# A nanobody against a PTS EIIB domain

The nanobody covered a largely helical surface on a PTS EIIB type-4 domain-containing protein from Bacillota, where exposed hydrophobic side chains lay among charged ones. All structures and binding outcomes here were predicted by modelling, and none was measured.

Target: MSLNLVRVDDRLIHGQVLLMWTKVRQGDAIILLVDDELANDPFLKEVFINAGNGLGKKVYIFTVEQAIEKVPKAISGKKKYYLISKKIEQLYLLKKKGVDFGKEIIFGTASKAEGTEKVYNNVYLSPNDMKYCEYLNAQGIDIQFKLIPDEKGLTFKEVQSNYKGG

Starting nanobody: QVQLVESGGGLVQAGGSLRLSCAASGLTFTLGVMGWFRQAPGKEREFVAAINLKGSPIYADSVKGRFTISRDNSKNTQYLQMNSLKPEDTAVYYCAAVPAGPGRYGYSDLYWGQGTQVTVSS

Co-folded model of the target and the binder:
């Protein structure tokens, strides 16, 4: 599998955090999964492309619809990629469409919003987010909640057992 | 305090030209991507142009070929040369910038200027 890091980060390129991951996971380029609003935003796209250049990595920005075709093509090549989604929902949608992105998701961040519950440092999940994680876990995907490589973090099963539902 | 200050706006006849400037002051960091947005009355703010630290520009389709963005890193200043102006270019023009390097940026994280009015009469 040419995806060496599959990560959820609501900030997409979280500077110093992603730099730490680059020291333990080889990656030649970054694929960002984003909503339509960001995908159609020329300024923010340039900001993220420039941020990736600061890490020495080319950045590709896709919606889920584009990623259904683009991700399999990218990972069939020789380059190693990081796949970073803004939300867990986007990885759920890719999996529902039959895209194979491996058996591990590093859940880094999800910001607090109405109807969300804190499940780990920097991670707030809605009941829908929990359903997306449940589906992905049932497909044999290990979801680890951690920000940096060296922390213990939580497994999805641990998060699920503590989740109250709001 | 980081401040972005636009200048060069004004009233011009259709077909005319204006040059906008945006100077940054109070910086404790290097600016990365810089750009221009505009907002006409009753409309949402829209993207006009951006330029990265290496000087590579991008443009909205509506201004491509007529507008040129540039930057002078020694002065922390960006410029928007607006040629062949049309009445539909009438708007308040805002400059924007982000710090250089990787970071966490949405529109709430950008530095914004106060805006300069551009009015293009028929």
């Amino acid at each position: 599998m040419s995806l060496n890091l599959v990560r959820v980060d609501d900030r997409l390129i979280h500077g110093q955090v992603l730099l730490m991951w680059t020291k333990v996971r080889q990656g030649d380029a970054i694929i960002l999964l984003v909503d339509d609003e960001l995908a159609n935003d020329p300024f923010l796209k340039e900001v993220f492309i420039n941020a990736g250049n600061g890490l020495g990595k080319k950045v590709y920005i896709f919606t889920v619809e584009q990623a259904i075709e683009k991700v399999p093509k990218a990972i069939s090549g020789k380059k190693k990629y990081y796949l970073i989604s803004k939300k867990i929902e986007q990885l759920y949608l890719l999996k529902k469409k039959g895209v194979d992105f491996g058996k591990e998701i590093i859940f880094g961040t999800a910001s607090k919003a109405e109807g969300t519950e804190k499940v780990y440092n920097n991670v707030y999940l809605s009941p829908n987010d929990m359903k997306y994680c449940e589906y992905l876990n049932a497909q044999g995907i290990d979801i680890q909640f951690k920000l940096i490589p060296d922390e213990k973090g939580l497994t999805f099963k641990e998060v699920q057992s503590n989740y109250k539902g709001g | 305090q980081v401040q972005l200050v636009e200048s060069g706006g004004g009233l011009v006849q259709a077909g005319g030209s204006l040059r906008l400037s945006c100077a940054a002051s109070g910086l404790t960091f290097t600016l990365g991507v810089m750009g221009w947005f505009r907002q006409a009355p009753g409309k949402e703010r829209e993207f006009v142009a951006a330029i990265n630290l290496k000087g590579s520009p991008i443009y909205a389709d509506s201004v491509k070929g007529r507008f040129t963005i540039s930057r002078d890193n020694s002065k922390n200043t960006q410029y928007l040369q607006m040629n062949s102006l049309k009445p539909e270019d009438t708007a308040v023009y805002y400059c924007a910038a982000v710090p250089a390097g990787p970071g966490r940026y949405g529109y709430s994280d950008l530095y914004w200027g106060q805006g300069t009015q551009v009015t293009v009469s028929s």

Numbering runs sequentially along each chain, without an antibody scheme. Initially, the binder's Val33, Phe37, Phe47, Ala50 and Leu110 surrounded the target's Phe43, while CDR2 met the target's Glu46 and CDR3 reached its Arg11. Substituted residues are always the binder's. Each variant was compared with the reference, the best design up to that point.

1. Leu110 to Arg changed a CDR3 residue that packed on the target's Phe43. The binder was predicted to bind about as well as before, and the reference stood. Arginine kept that packing and added the target's Leu44 and a salt bridge to its Asp41, but contacts lost by Val33 and Arg104 may have offset the gains.

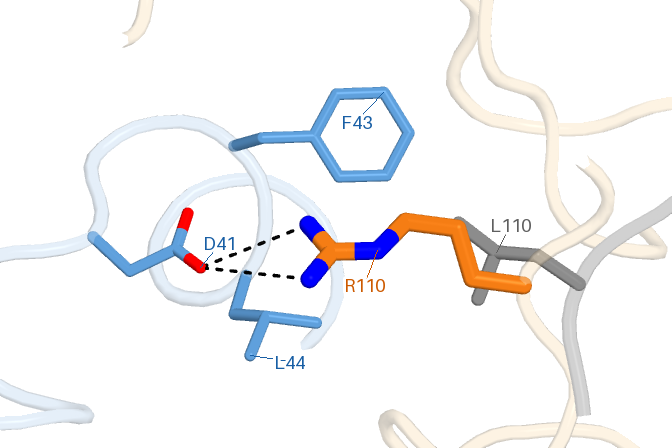
Leu110 to Arg beside the target's Asp41, Phe43 and Leu44, with the old side chain gray, the new one orange and target residues blue. Here and below, any dashes link polar atoms that lie close in one sampled model; some don't hold up in repeat predictions, and the text doesn't count them.

2. Gly35 to Asn put a side chain on a CDR1 residue that grazed the target's Phe43. In the model, this variant fell far short of the reference. No reliable pose emerged; probably the ring needed the space that glycine left open.

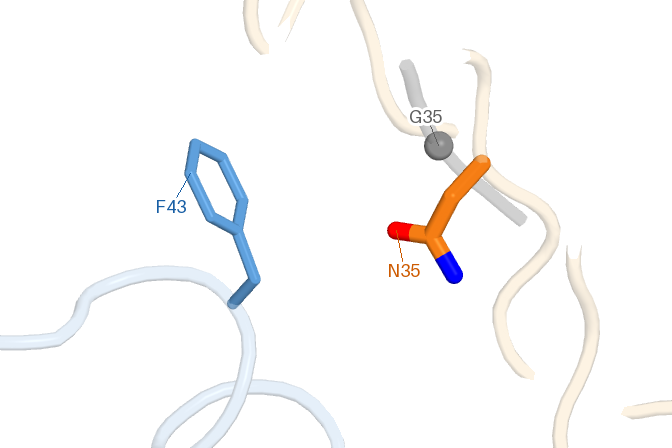
Gly35 to Asn near the target's Phe43.

3. Gly35 to Leu, at the same site by the target's Phe43, came with Pro102 to Val, where proline rested on the target's Gly15 and Leu55. Against the reference, predicted affinity dropped sharply, and no pose was trustworthy. Failure with both polar and hydrophobic residues at 35 suggested crowding, although the proline's loss could have contributed.

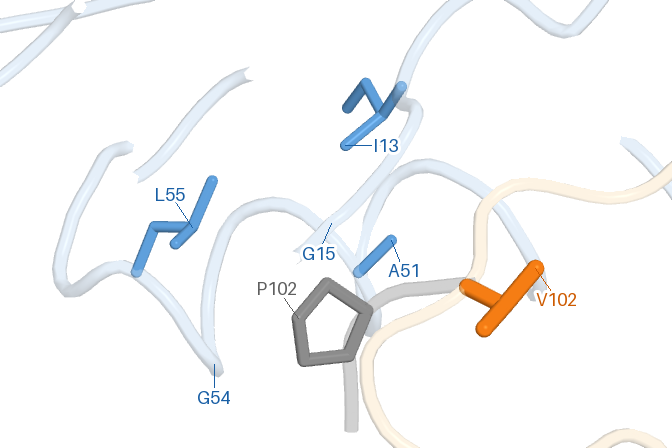
Pro102 to Val near the target's Ile13, Gly15 and Leu55.

4. Ile58 to Ser, Arg104 to Leu and Tyr107 to Gly came together. Ile58 had packed on the target's Pro42 and Glu46, Arg104 on its like-charged Arg11, and Tyr107 on its Leu44 and Asp41, hydrogen bonding to the latter. The predicted outcome was a large loss of affinity, with no dependable pose. Removing so much packing surface plausibly outweighed any relief of charge repulsion.

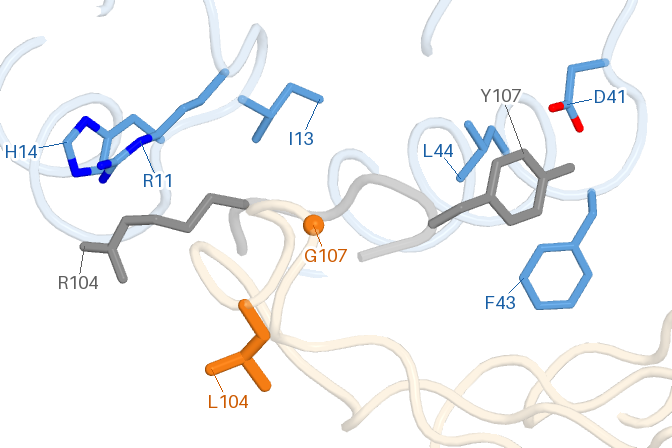
Arg104 to Leu and Tyr107 to Gly, laid onto the earlier pose, near the target's Arg11, Asp41 and Leu44.

5. Tyr107 to Val tested alone the residue contacting the target's Asp41 and Leu44. It made the modelled binding worse. Valine still reached Leu44 but lost Asp41, and Arg104 left the target's Arg11. Tyrosine's reach and hydrogen bonding likely mattered.

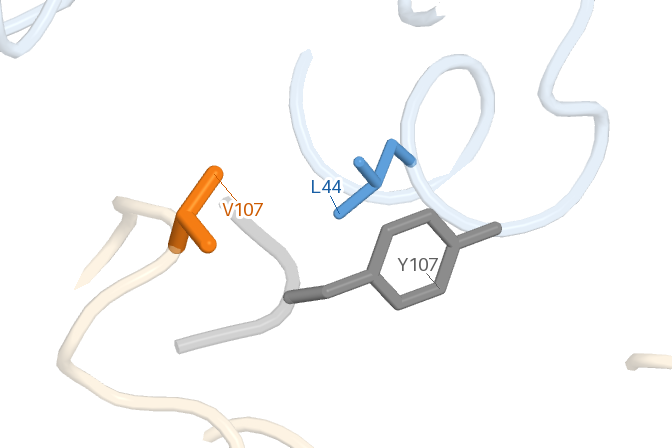
Tyr107 to Val by the target's Leu44, with the old binder laid onto the new pose.

6. Val98 to Lys altered a CDR3 residue lying against the target's Val47. This variant was predicted to underperform the reference badly and could not be placed with confidence. A long, charged side chain probably fitted poorly in this hydrophobic contact.

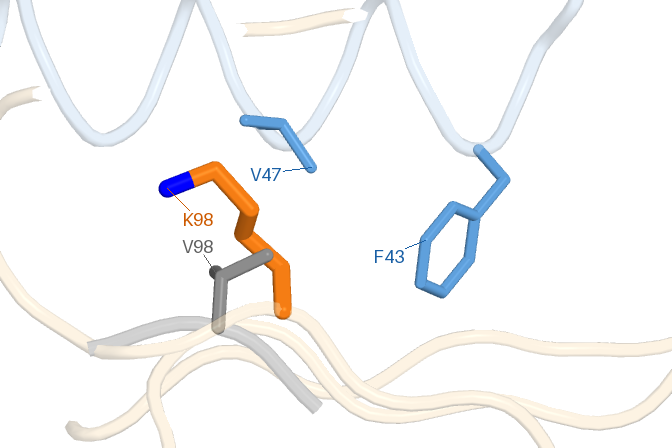
Val98 to Lys near the target's Phe43 and Val47.

7. Asn52 to Arg replaced a CDR2 residue hydrogen bonded to the target's Glu46, while Ala100 to Gly changed a CDR3 residue with no steady contact. Together they raised predicted affinity, and the variant became the reference. Arg52 formed a salt bridge with Glu46 and packed along it and the target's Ile49 and Asn50, which Gly100 only brushed. Val98 also gained the target's Phe43, though Arg104 and Tyr105 lost some packing. Arginine's charge and length offered a likely explanation, but the substitutions were not separated.

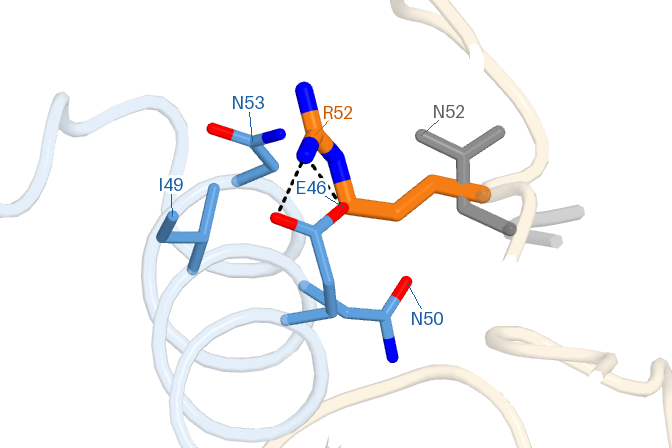
Asn52 to Arg beside the target's Glu46, Ile49 and Asn50.

8. Leu110 to Arg was tried on this reference, where leucine still touched the target's Phe43. The prediction was essentially no change in affinity, and the substitution was not kept. Arginine preserved the packing without a salt bridge, suggesting that its aliphatic stem could stand in for leucine.

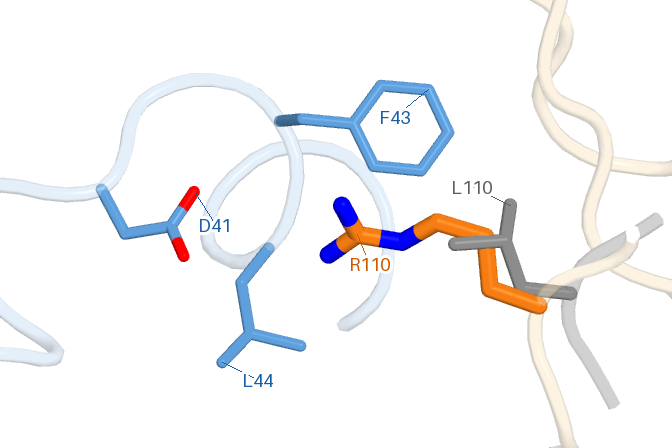
Leu110 to Arg near the target's Asp41, Phe43 and Leu44.

9. Ser56 to Gly changed a CDR2 residue with no persistent target contact. It made the binder bind worse in the model. Glycine made no contact either, so the contacts did not explain the loss.

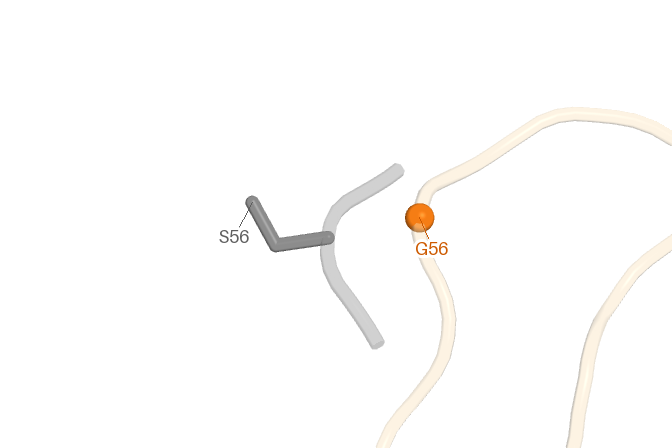
Ser56 to Gly, with no target residue close enough to draw.

10. Ile58 to Val, Arg104 to Leu and Leu110 to Arg were combined. Ile58 had packed on the target's Pro42 and Glu46, Arg104 had skimmed its Val47, and Leu110 had lain on its Phe43. The variant outperformed the reference in predicted binding and replaced it. Val58 retained only Glu46, and Leu104 had no steady partner. Arg110 kept Phe43 and formed a salt bridge with the target's Asp41, while the binder's Ala96 joined the packing on Phe43. Arg110 alone had been neutral, so the gain presumably involved the other substitutions or the combination.

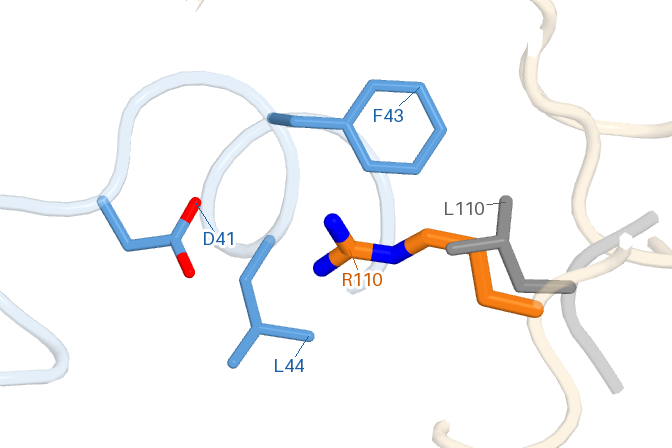
Leu110 to Arg beside the target's Asp41, Phe43 and Leu44.

11. Val33 to Ile, Tyr107 to Glu and Arg110 to Tyr came together. Val33 had contacted the target's Phe43, Glu46, Val47 and Asn50; Tyr107 lightly touched its Gly15 and Val47; Arg110 held its Asp41 and Phe43. Relative to the reference, computed affinity fell steeply, and the pose shifted. Ile33 kept valine's partners, but Glu107 found none and Tyr110 kept only Phe43. Losing a positive charge and adding a negative one near this acidic helix may have hurt.

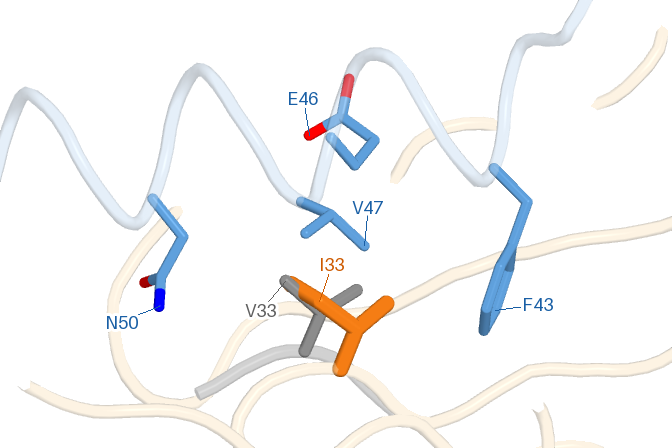
Val33 to Ile among the target's Phe43, Glu46, Val47 and Asn50.

12. Ser108 to Gly changed a CDR3 residue without steady target contact. The predicted outcome was a gain of affinity, making this the reference. Glycine had no steady contact either, but the binder's Tyr105 exchanged the target's Ala51 for its Gln16 and Leu19, and Tyr107 gained a backbone hydrogen bond to the target's Arg11. Extra backbone freedom probably let the neighbouring tyrosines settle better.

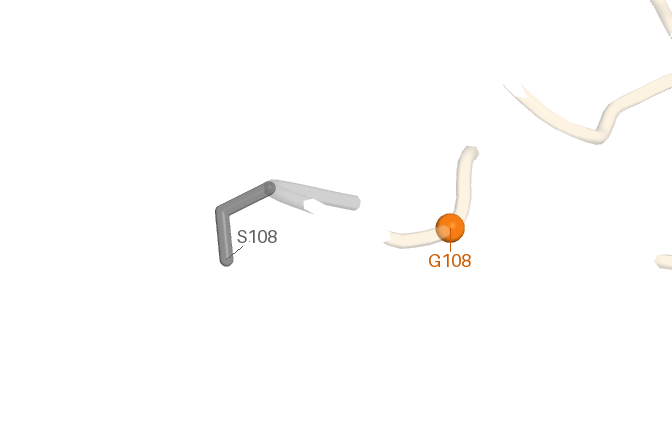
Ser108 to Gly, with the old binder laid onto the new pose and no target residue close enough to draw.

13. Arg52 to His replaced the residue salt bridged to the target's Glu46 and packed on its Ile49 and Asn50. It made predicted binding far worse. Histidine held only Asn50, the pose moved, and Tyr105 and Tyr107 lost their newly gained contacts. Shorter and mostly neutral, histidine apparently could not anchor the binder as arginine had.

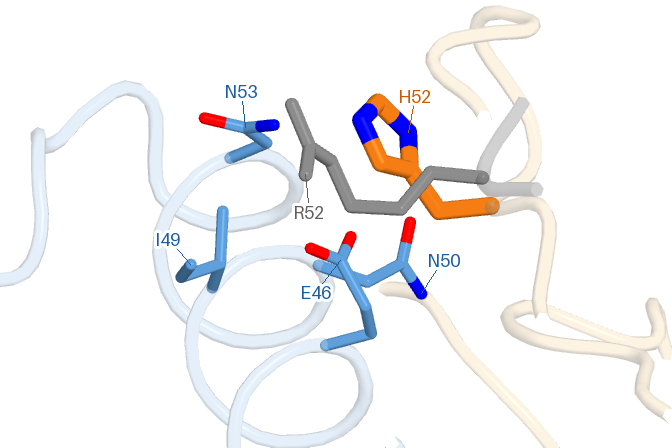
Arg52 to His near the target's Glu46, Ile49 and Asn50.

14. Arg52 to Asn and Gly100 to Ala restored the starting residues where arginine held the target's Glu46, Ile49 and Asn50, and glycine brushed Asn50. This variant trailed the reference by a wide margin in the model. Asn52 scarcely reached Glu46 or Asn50, Ala100 had no steady contact, and the pose shifted with the same tyrosine losses. The resemblance to the histidine variant pointed to the missing arginine.

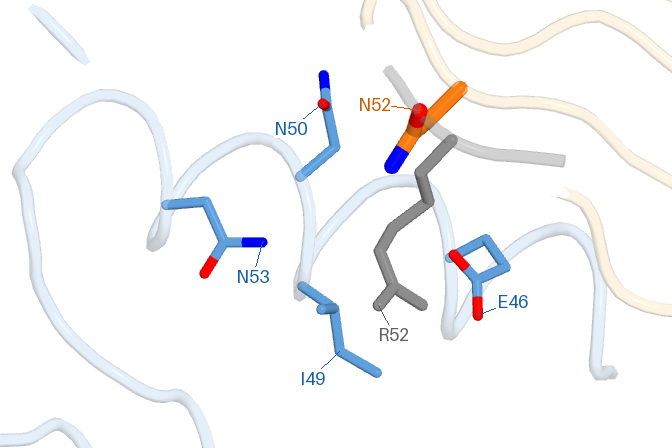
Arg52 to Asn near the target's Glu46, Ile49 and Asn50.

15. Gly101 to Thr, Tyr105 to Arg and Arg110 to Glu altered CDR3. Gly101 had grazed the target's Asn50, Tyr105 had packed on its Gly15, Gln16, Leu19 and Leu55, and Arg110 on its Phe43. From the reference baseline, predicted affinity fell heavily. In a shifted pose, Arg105 lay against the target's like-charged Arg11, Tyr107 lost its hydrogen bonds there, and Thr101 and Glu110 made only glancing contacts. Repulsion and lost packing were plausible causes, though no substitution was isolated.

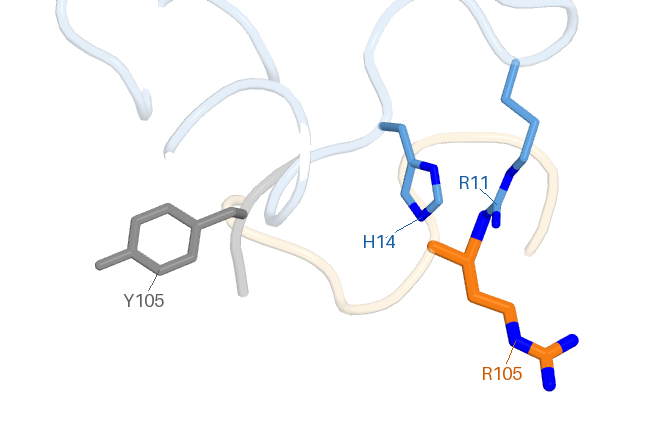
Tyr105 to Arg near the target's Arg11 and His14, with the old binder laid onto the new pose.

16. Val33 to Ile and Ala50 to Tyr enlarged two residues touching the target's Phe43, with Val33 also contacting its Glu46, Val47 and Asn50. The prediction was a large loss of affinity, without a credible pose. Ile33 had kept its contacts earlier, so crowding by tyrosine seemed likelier, though both variants containing Ile33 fared badly.

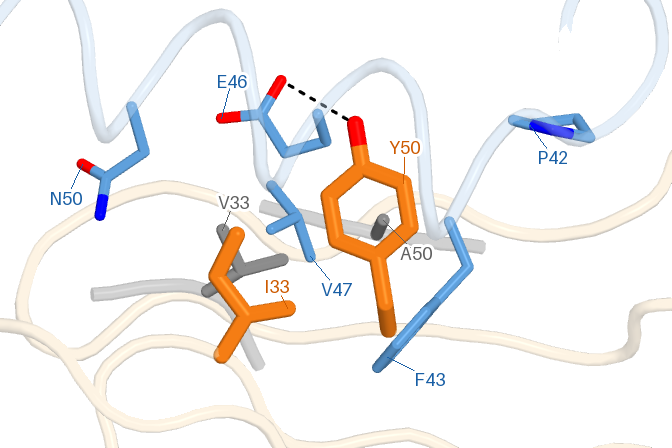
Val33 to Ile and Ala50 to Tyr near the target's Pro42, Phe43, Glu46 and Val47.

The best design was variant 12, carrying Arg52, Val58, Gly100, Leu104, Gly108 and Arg110. It had a confidently modelled interface and was predicted to bind far better than the start.

Final nanobody: QVQLVESGGGLVQAGGSLRLSCAASGLTFTLGVMGWFRQAPGKEREFVAAIRLKGSPVYADSVKGRFTISRDNSKNTQYLQMNSLKPEDTAVYYCAAVPGGPGLYGYGDRYWGQGTQVTVSS

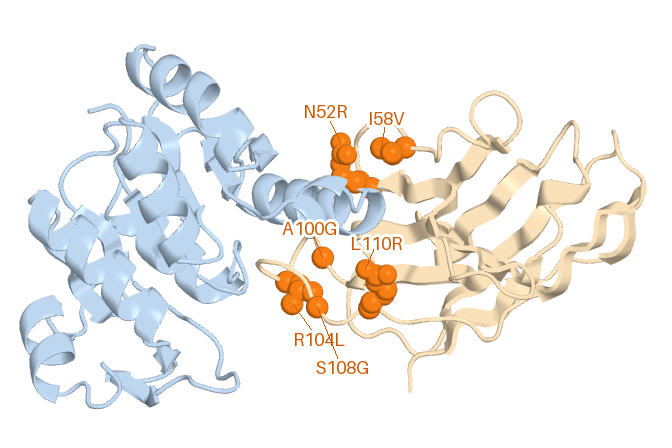
The final complex, with the target pale blue, the binder pale orange and side chains differing from the start as orange spheres.

For this target, the predictions favored a snug hydrophobic pocket around its Phe43, lined by the binder's Val33, Phe37, Phe47, Ala50, Ala96, Val98 and the stem of Arg110, with Gly35 leaving room. They favored a long, positive side chain at binder position 52 to pair with the target's Glu46. In CDR3, they favored Tyr105 against the target's Gly15, Gln16, Leu19 and Leu55, and Tyr107 against its Arg11, Val47 and Phe48, apparently helped by a flexible Gly108. Position 110 accepted leucine or arginine, and the salt bridge to the target's Asp41 was absent from the final model.

The predictions argued against any tested side chain at binder position 35, lysine at 98, shorter residues at 52, glycine at 56 and valine at 107. Less certainly, because they came in combinations, they disfavored bulk at 50, arginine at 105 and acidic residues at 107 or 110.